Substitutions in a nanobody designed against HmuV

The target is the hemin import ATP-binding protein HmuV from Sodalis glossinidius.

Target sequence: MSDALLHADNLHYRAGGRTLIEGVSLTLAPGEMVALIGPNGAGKSTLLRLLSGYLDPIQGQCRLQGRELAVWTAAQLARRRAVMAQQGSVAFSFRVSEVVAMARAPWSGTPATTVLAEVMTLTGCEMLASREFRRLSGGEQQRVRLAMALAQLWQQDGPEGWLFLDEPTSALDLYHQQALLRLLYQLTRAGKLAVCCILHDVNLAALWADRILLLQQGRLAASGTPAEVLTEVQLRACYQADLRVQTQQEDGVPQIYLRR

Starting nanobody (VHH), numbered sequentially along the chain: QVQLQESGGGLVQPGGSLRLSCAASGGTDRTVLMSWVRQAPGEGREWVSSIEAETGDTFYADSVKGRFTIARDNVKNTLYLLMDSLKSDDTAVYYCAKLYDNEEGELFVHWGQGTQVTVSS

The predicted pose of the binder on its target:
């Protein structure tokens, strides 16, 4: 087993007397863009919180770079993985530049001006720098939160580590959904960043993920390339929806169409 | 909910000493590190010092290294900044900051209200 990856082995989790995750095993390697999909209530956010080390499994374990997450200090973990939750708020009135700079705090020092400039340019936040974060639109806040996550993981030549995103496209129009997923995909191509992204839209997962994880009732129902996972049989079984899967002519990517 | 309250600021002569305190309360105890950050009039915020919550490791900006000491009292949940050999360019509002995991696992920073330090003859 390579010590250059995140490895989850037989994860179980319960809350409120309910089993939320049951027997999940998977790996996340730097250089991959992975989509986590499944019906509502399947346990996607819970699984993401287990993989990021926020929740402790009742059975099984996660290892990051060969070490169990439980033995990592909070500061060590913050230097290797970042989370962008579905919703978040800042309770104080800070400028965007200050909010992004705070993400460097796990590295214990004055943030390099070049890192902040690079991250803000990459995420389209440079024109927002002097504005108050809490007064931004939802889409603007999301770009700043992405900038924070990238700044948290930024090394000499870009972000390195594991980035977990919970439904980052849900509040975005088509243009911004495309722009976000293109950026995340490009960032993984250097081979040093792993992205695990919960996506509601199965078609977006099909377009951008190297691998898809299909979660159903707390279990990993399927894992593989979009073509391997996004079959009519599998999707009908998991979503209980009347649908069709067709391959896009231009790139061979499967796409899902609900039937009227 | 995290609450941070700084105290101990004031007017001091060059070469003097001062101790800042930051009382922390509320929220979960998932603290990653605590920091002091300062802001001089008309300037941006400048990181001063940090302490990692779990290891106690300390870090200092070059401008204050050897003069300032950060410490944490885990029993009182209080962060300190001991400032010696103060110079006029140490004049600033000093903020306490707490880096922590929020309820959703996302990394957040909570800031205090600040305390004024003025170094002048």
């Amino acid at each position: 087993m390579s010590d250059a990856l995140l490895h989850a082995d037989n994860l179980h989790y319960r809350a409120g007397g309910r089993t939320l995750i049951e027997g999940v095993s998977l790996t996340l390697a730097p250089g991959e863009m992975v989509a986590l999909i499944g019906p509502n209530g399947a346990g996607k956010s819970t699984l993401l919180r287990l993989l990021s080390g926020y929740l402790d499994p009742i059975q099984g374990q996660c290892r990051l770079q060969g070490r169990e997450l439980a033995v990592w200090t909070a500061a060590q973990l913050a230097r290797r993985r970042a989370v962008m939750a579905q919703q978040g708020s800042v309770a104080f009135s800070f400028r965007v530049s200050e909010v992004v700079a705070m993400a460097r705090a796990p590295w214990s020092g004055t943030p390099a001006t070049t890192v902040l400039a690079e991250v803000m340019t990459l995420t389209g936040c440079e024109m927002l720098a002097s504005r108050e974060f809490r007064r931004l639109s939802g889409g603007e806040q999301q770009r700043v939160r992405l900038a924070m996550a990238l700044a948290q993981l930024w090394q000499q030549d870009g972000p390195e580590g594991w980035l977990f995103l919970d439904e980052p496209t849900s509040a975005l129009d088509l243009y911004h959904q495309q722009a976000l997923l293109r950026l995340l995909y490009q960032l993984t191509r250097a081979g040093k960043l792993a992205v695990c992204c919960i996506l509601h839209d199965v078609n977006l997962a099909a377009l951008w993920a190297d691998r898809i994880l299909l979660l159903q009732q707390g279990r990993l129902a399927a894992s593989g390339t979009p073509a391997e996972v996004l079959t009519e049989v599998q999707l009908r079984a998991c979503y209980q929806a009347d649908l069709r899967v067709q391959t896009q002519q231009e790139d061979g990517v499967p796409q899902i169409y609900l039937r009227r | 909910q995290v609450q941070l309250q700084e105290s101990g600021g004031g007017l001091v002569q060059p070469g003097g000493s001062l101790r800042l305190s930051c009382a922390a309360s509320g929220g979960t105890d998932r603290t990653v590190l605590m920091s002091w950050v300062r802001q001089a009039p008309g300037e941006g915020r400048e990181w001063v010092s940090s302490i990692e919550a779990e290891t106690g490791d300390t870090f200092y900006a070059d401008s204050v290294k050897g003069r300032f000491t950060i410490a944490r009292d885990n029993v009182k949940n209080t962060l300190y900044l001991l400032m010696d050999s103060l110079k006029s360019d140490d004049t600033a509002v000093y903020y306490c900051a707490k880096l922590y995991d929020n309820e959703e696992g996302e990394l957040f920073v909570h800031w205090g209200q600040g305390t004024q330090v003025t170094v002048s003859s």

All structures and binding outcomes described here are computed predictions, with no affinity measurements behind them.

Step 1. The starting design is the first parent, and the substitution E106M in its CDR3 makes the modelled interaction weaker. In the parent, E106 rests against target A85 and forms a salt bridge with target R145. Methionine has a similar reach but no charge, and the variant cannot be placed reliably on the target. Losing the salt bridge with nothing to compensate is a plausible cause. The parent is kept.

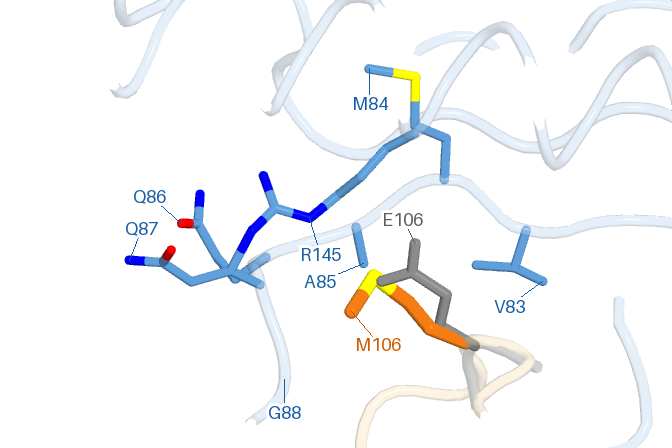
Binder substitution E106M near target A85 and R145, with the old side chain in gray, the new one in orange and target residues in blue. Each close-up shows one of several predicted models, with close polar atoms joined by dashes; the text follows the consensus of the predictions, so the two can differ.

Step 2. L33I in CDR1, together with V109M and H110I in CDR3, is computed to be unfavorable. I33 keeps the leucine's contacts with target A105 and P106. M109 reaches target F92 as well as M102, while I110 gives up the histidine's contact with F92. Elsewhere, binder L99 loses target A105, binder L107 loses target P106, and binder R30 comes close to the similarly charged target R81. Disturbed packing and charge repulsion may outweigh the methionine's longer reach, although no single substitution can be blamed. None is carried forward.

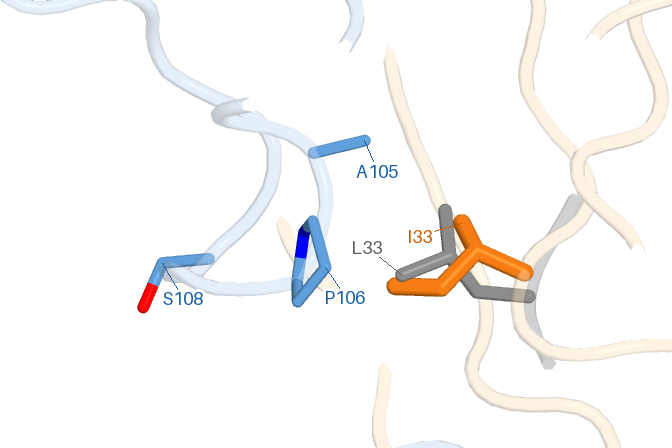
Binder substitution L33I beside target A105, P106 and S108.

Step 3. With G105I in CDR3, the modelled interaction gets much weaker. The parent's glycine only grazes target Y54 and V83, and the isoleucine variant has no dependable binding pose. A branched side chain may not fit here, or the loop may need a backbone shape that glycine adopts more easily. Glycine stays.

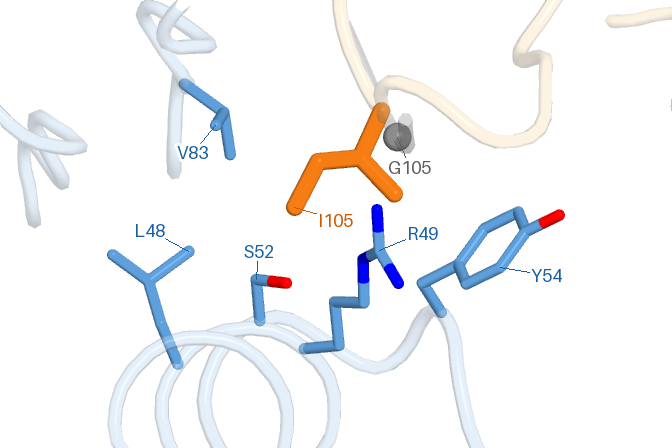
Binder substitution G105I with target R49, Y54 and V83.

Step 4. Combining T31F in CDR1 with N102Y and E103W in CDR3 is computed to be strongly unfavorable. In the parent, T31 lightly brushes target A74, N102 does the same to target Y54, and the backbone of E103 forms a hydrogen bond with Y54. The variant's placement is too uncertain to assign new contacts. Replacing these polar residues with large aromatic ones may crowd the interface or reshape the loops, but their effects cannot be separated. The parent is unchanged.

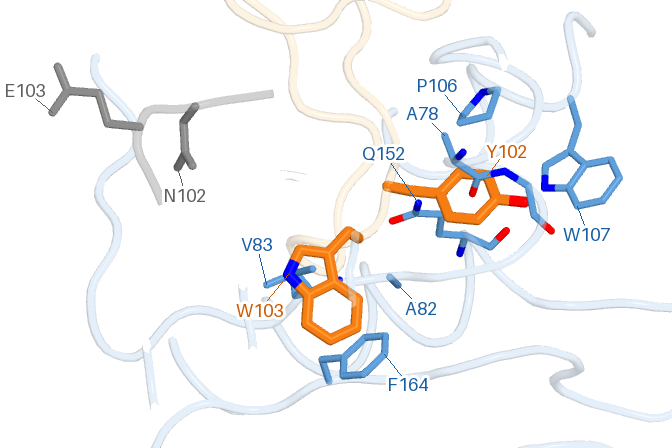
Binder substitutions E103W and N102Y, laid onto the parent's pose, with target residues including R79, V83, W107 and F164.

Step 5. L33P in CDR1 is introduced with E104Y and V109I in CDR3, and the modelled interaction weakens sharply. The parent's L33 lies against target A105 and P106, its E104 against A85, and its V109 against M102. No reliable pose emerges for the variant. Proline restricts the backbone and removes an amide hydrogen, which could distort the end of CDR1, but this step does not isolate its effect. The combination is dropped.

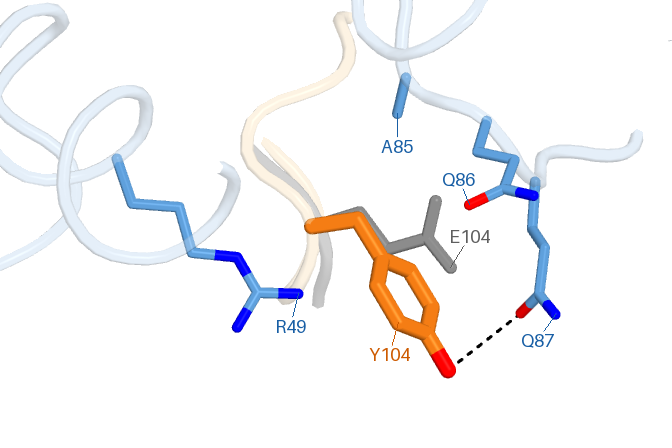
Binder substitution E104Y near target R49, A85, Q86 and Q87.

Step 6. E54N in CDR2, with E106R and F108L in CDR3, gives a much weaker modelled interaction. In the parent, E54 contacts target T73 and hydrogen bonds to the backbone of A74, E106 pairs with target R145, and F108 rests on target S89. The variant has no well-defined position on the target. An arginine at 106 could repel target R145, although the other substitutions may also contribute. The parent is retained.

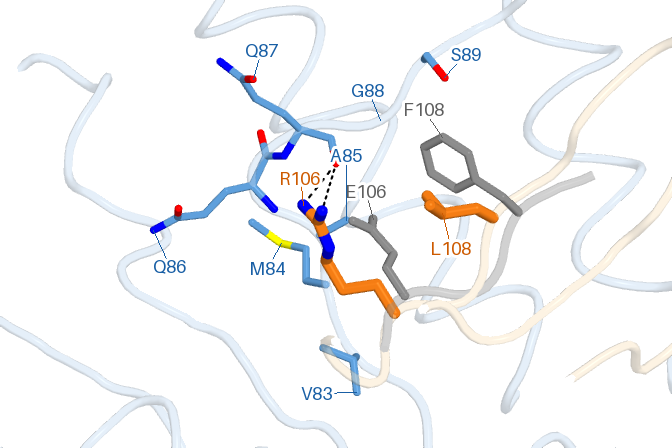
Binder substitutions E106R and F108L along the target segment from V83 to S89.

Step 7. The CDR1 substitution V32L is computed to be unfavorable. V32 sits against A74 and A75 in a target helix, whereas the leucine variant cannot be positioned with confidence. Both side chains are hydrophobic, so the likelier issue is shape: a shallow alanine surface may suit the shorter valine. V32 is kept.

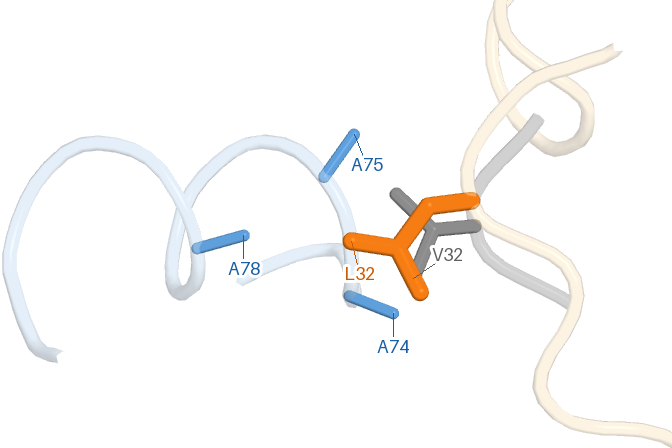
Binder substitution V32L beside target A74, A75 and A78.

Step 8. L107A in CDR3 greatly weakens the modelled interaction. The leucine packs against target P106, in a loop, and Q152, in a helix. Alanine removes most of that side chain, and the complex no longer has a trustworthy pose. This suggests that the leucine's bulk helps seat CDR3, and the substitution is discarded.

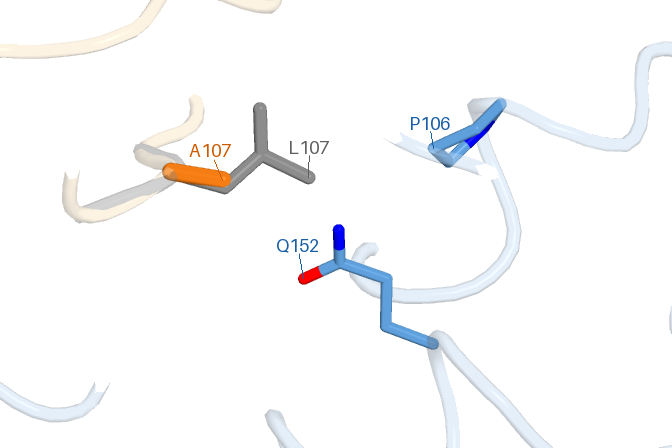
Binder substitution L107A with target P106 and Q152.

Step 9. L107N, at the same position, is also computed to be strongly unfavorable. Asparagine is closer to leucine in size, yet this variant likewise lacks a reliable pose, so no counterpart to the packing on target P106 and Q152 can be identified. Taken with step 8, the result suggests that the site needs nonpolar character as well as volume. Leucine remains.

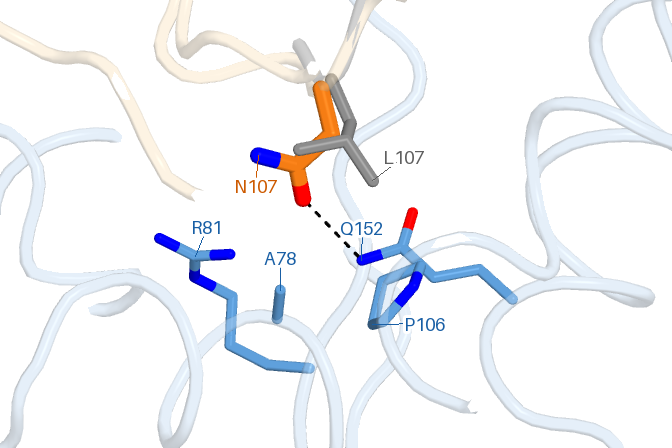
Binder substitution L107N among target A78, R81, P106 and Q152.

Step 10. E104D in CDR3 leaves the modelled interaction essentially unchanged. The shorter acid keeps the contact with target A85 and adds a salt bridge with target R49. That pairing brings no clear benefit, perhaps because the attraction is offset by the cost of removing water from the charged groups. The starting design is still the parent.

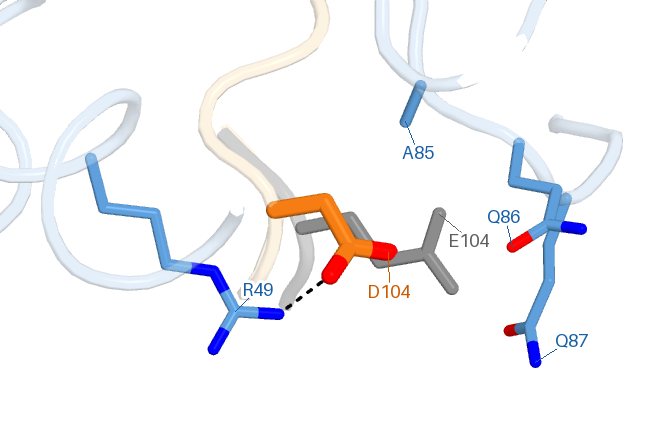
Binder substitution E104D near target R49, A85 and Q87.

Step 11. With E104Y alone, the modelled interaction gets stronger. Tyrosine lies against target A85, as glutamate does in the parent. Elsewhere, binder S50 gains a hydrogen bond to target S108, and the backbone hydrogen bond of binder E103 moves from target Y54 to R49. The ring may offer a broader packing surface and let the binder settle differently. Position 104 evidently does not need a negative charge, and the loss in step 5 probably arises from the accompanying substitutions or from the combination. The E104Y variant becomes the parent.

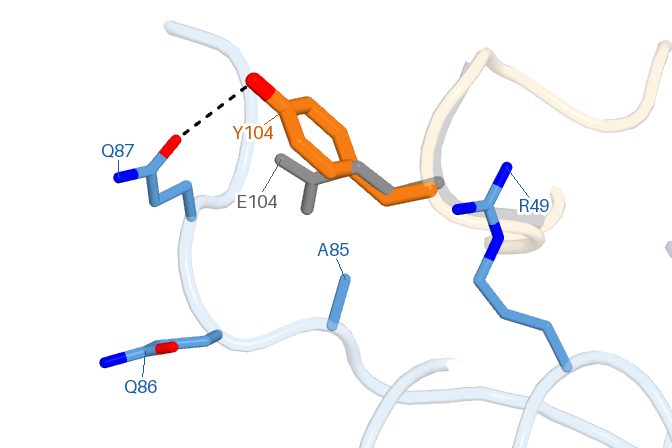
Binder substitution E104Y with target R49 and the segment from A85 to Q87.

Step 12. T55S in CDR2 is computed to be favorable. Threonine makes only glancing contact with target T73, and serine, which keeps the hydroxyl but lacks the methyl group, has no persistent contact with the target. The contacts do not explain the gain. T55S is carried forward with E104Y.

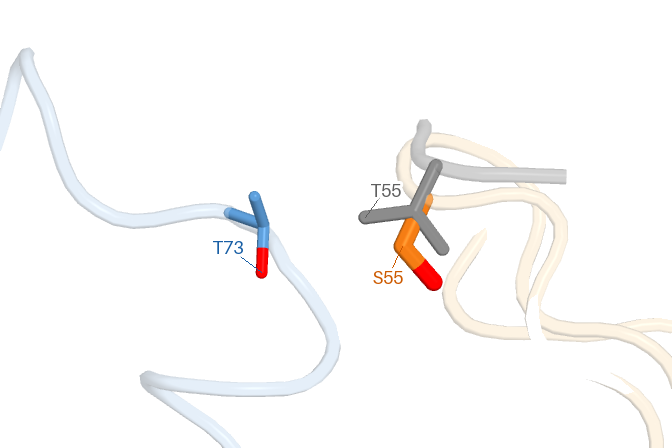
Binder substitution T55S near target T73.

Step 13. D101E in CDR3 is computed to be roughly neutral. Both acids form a salt bridge with target R81, in a strand. The site appears to tolerate the extra methylene while the charge is preserved, without profiting from it. The parent keeps D101.

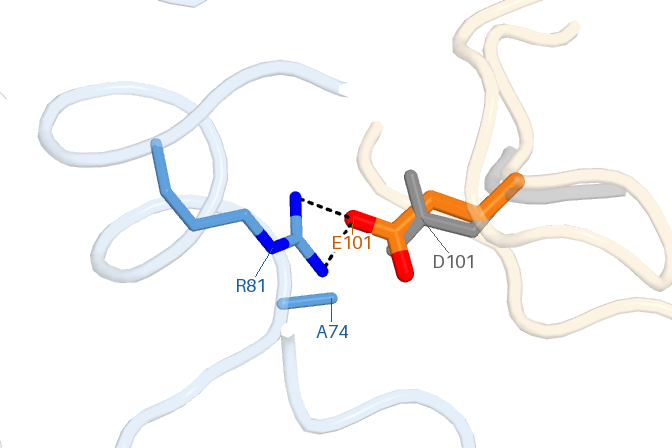
Binder substitution D101E with target A74 and R81.

Step 14. L107A, now made in the parent carrying T55S and E104Y, again leaves the modelled interaction much weaker. This time the new contacts can be read: leucine packs against target P106 and Q152, whereas alanine only skims target M148 and Q152. Binder E103 regains its backbone hydrogen bond to target Y54, which does not make up the difference. A large loss in both backgrounds supports a role for L107 as a hydrophobic anchor, and it is retained.

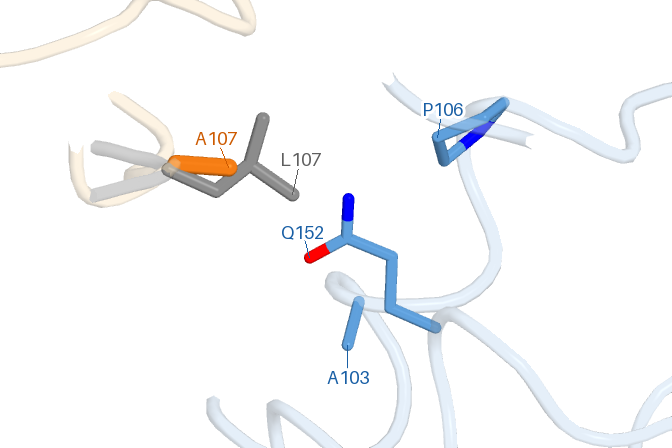
Binder substitution L107A beside target A103, P106 and Q152.

Step 15. E106Y in CDR3 is computed to be strongly unfavorable. Tyrosine keeps the contact with target A85 and adds V83, but the salt bridge with target R145 is gone. The added packing apparently fails to repay that loss, and a rigid ring may fit poorly along this strand. The benefit of tyrosine at 104 therefore does not extend to 106, and the parent stands.

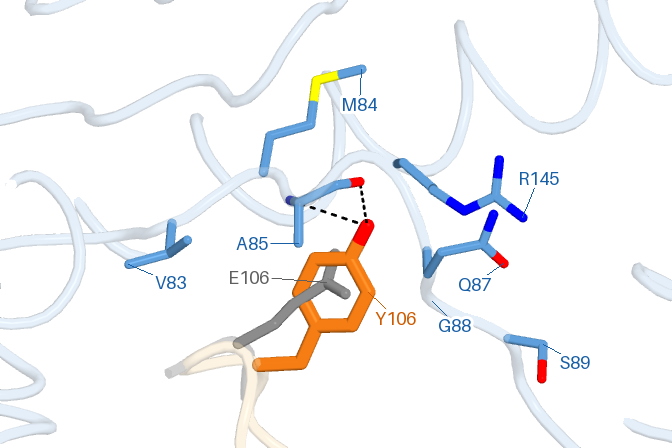
Binder substitution E106Y with target residues including V83, A85 and R145.

Step 16. L99W, E106M and F108L are made together in CDR3, and the modelled interaction gets stronger. W99 contacts target M102 and A105, where the parent's leucine contacts A105 and P106. M106 gives up the salt bridge with target R145 but lies along V83, M84, A85 and G88. L108 only brushes target S89, whereas phenylalanine packs against S89 and V90, and binder V109 loses its contact with target M102. Broader packing by the flexible methionine, with tryptophan taking over at M102, may outweigh these losses. Because E106M alone is computed to be unfavorable in step 1, its effect may depend on its partners or on the substitutions already in the parent. No single substitution can take the credit, and all three are carried forward.

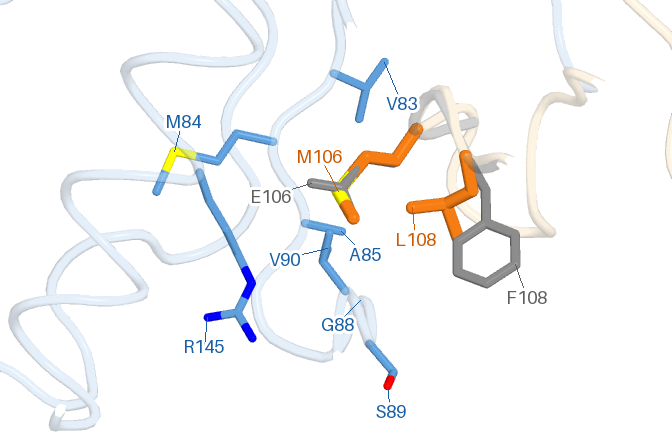
Binder substitutions E106M and F108L with target residues including V83, M84, A85, S89 and R145.

Step 17. S50Y in CDR2 makes the modelled interaction far weaker. The serine's hydrogen bond to target S108 is replaced by tyrosine packing against target A105. Tyrosine also has a hydroxyl, but holds it much farther from the backbone, so it probably overshoots S108 and may crowd its neighbors. S50 is kept.

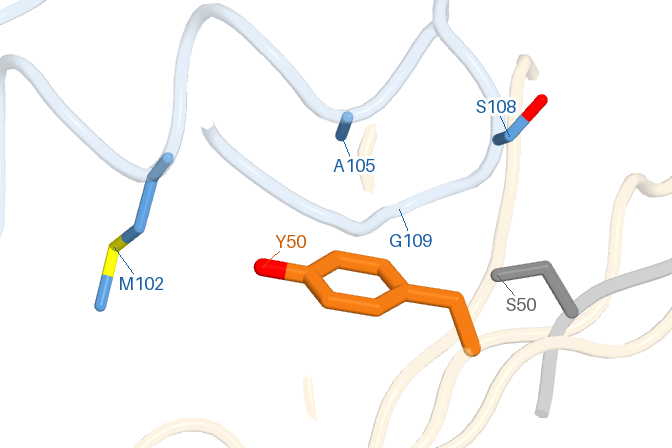
Binder substitution S50Y near target M102, A105, S108 and G109.

The best design overall is the variant from step 16, which carries T55S, L99W, E104Y, E106M and F108L. Its modelled interaction is much stronger than that of the starting design.

Final sequence: QVQLQESGGGLVQPGGSLRLSCAASGGTDRTVLMSWVRQAPGEGREWVSSIEAESGDTFYADSVKGRFTIARDNVKNTLYLLMDSLKSDDTAVYYCAKWYDNEYGMLLVHWGQGTQVTVSS

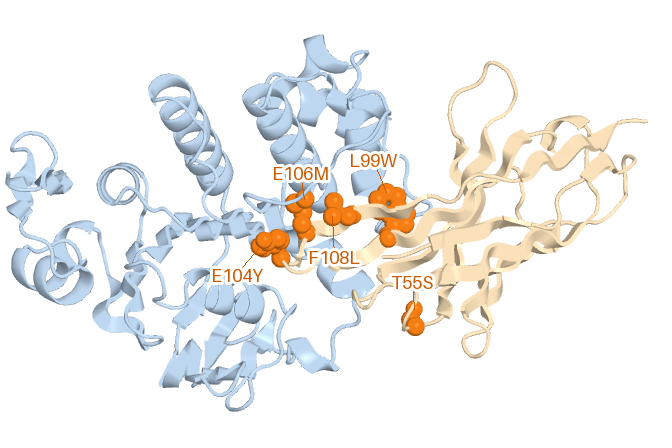
The final complex, with the target in pale blue, the binder in pale orange and the side chains that differ from the start as orange spheres.

Against HmuV, the predictions favor a CDR3 that packs closely on two largely nonpolar surfaces. On the first, binder W99 meets target M102 and A105, while binder L107 lies against target P106 and Q152. Position 107 has the clearest requirement, a bulky hydrophobic side chain. On the second, binder M106 runs along the target strand from V83 to A85 and on to G88, and binder Y104 contacts target A85 and Q87. Tyrosine at 104 is favored on its own, whereas methionine at 106 is supported only alongside W99 and L108. Without those partners, glutamate paired with target R145 is preferred to the alternatives tried.

The favored polar contacts are an acid of either length at binder position 101, facing target R81, and a small hydroxyl side chain at 50, facing target S108. A compact valine at 32 suits target A74 and A75, and serine is preferred to threonine at 55 for reasons the contacts do not reveal. The final model also pairs binder E52 with target R79, hydrogen bonds binder R30 and E54 to the backbone of target W72 and A74, respectively, and sets binder W47 and F59 on target S108 and binder R45 and W111 on target F94. None of these supporting positions is tested alone.

The predictions argue against shrinking binder L107 or making it polar, adding bulk at G105, S50 or V32, and removing the charge at 106 without compensating changes. The combinations containing proline at 33, arginine at 106, or aromatic residues at 31, 102 and 103 are also disfavored, as is the joint change at 33, 109 and 110, although the individual causes remain unresolved.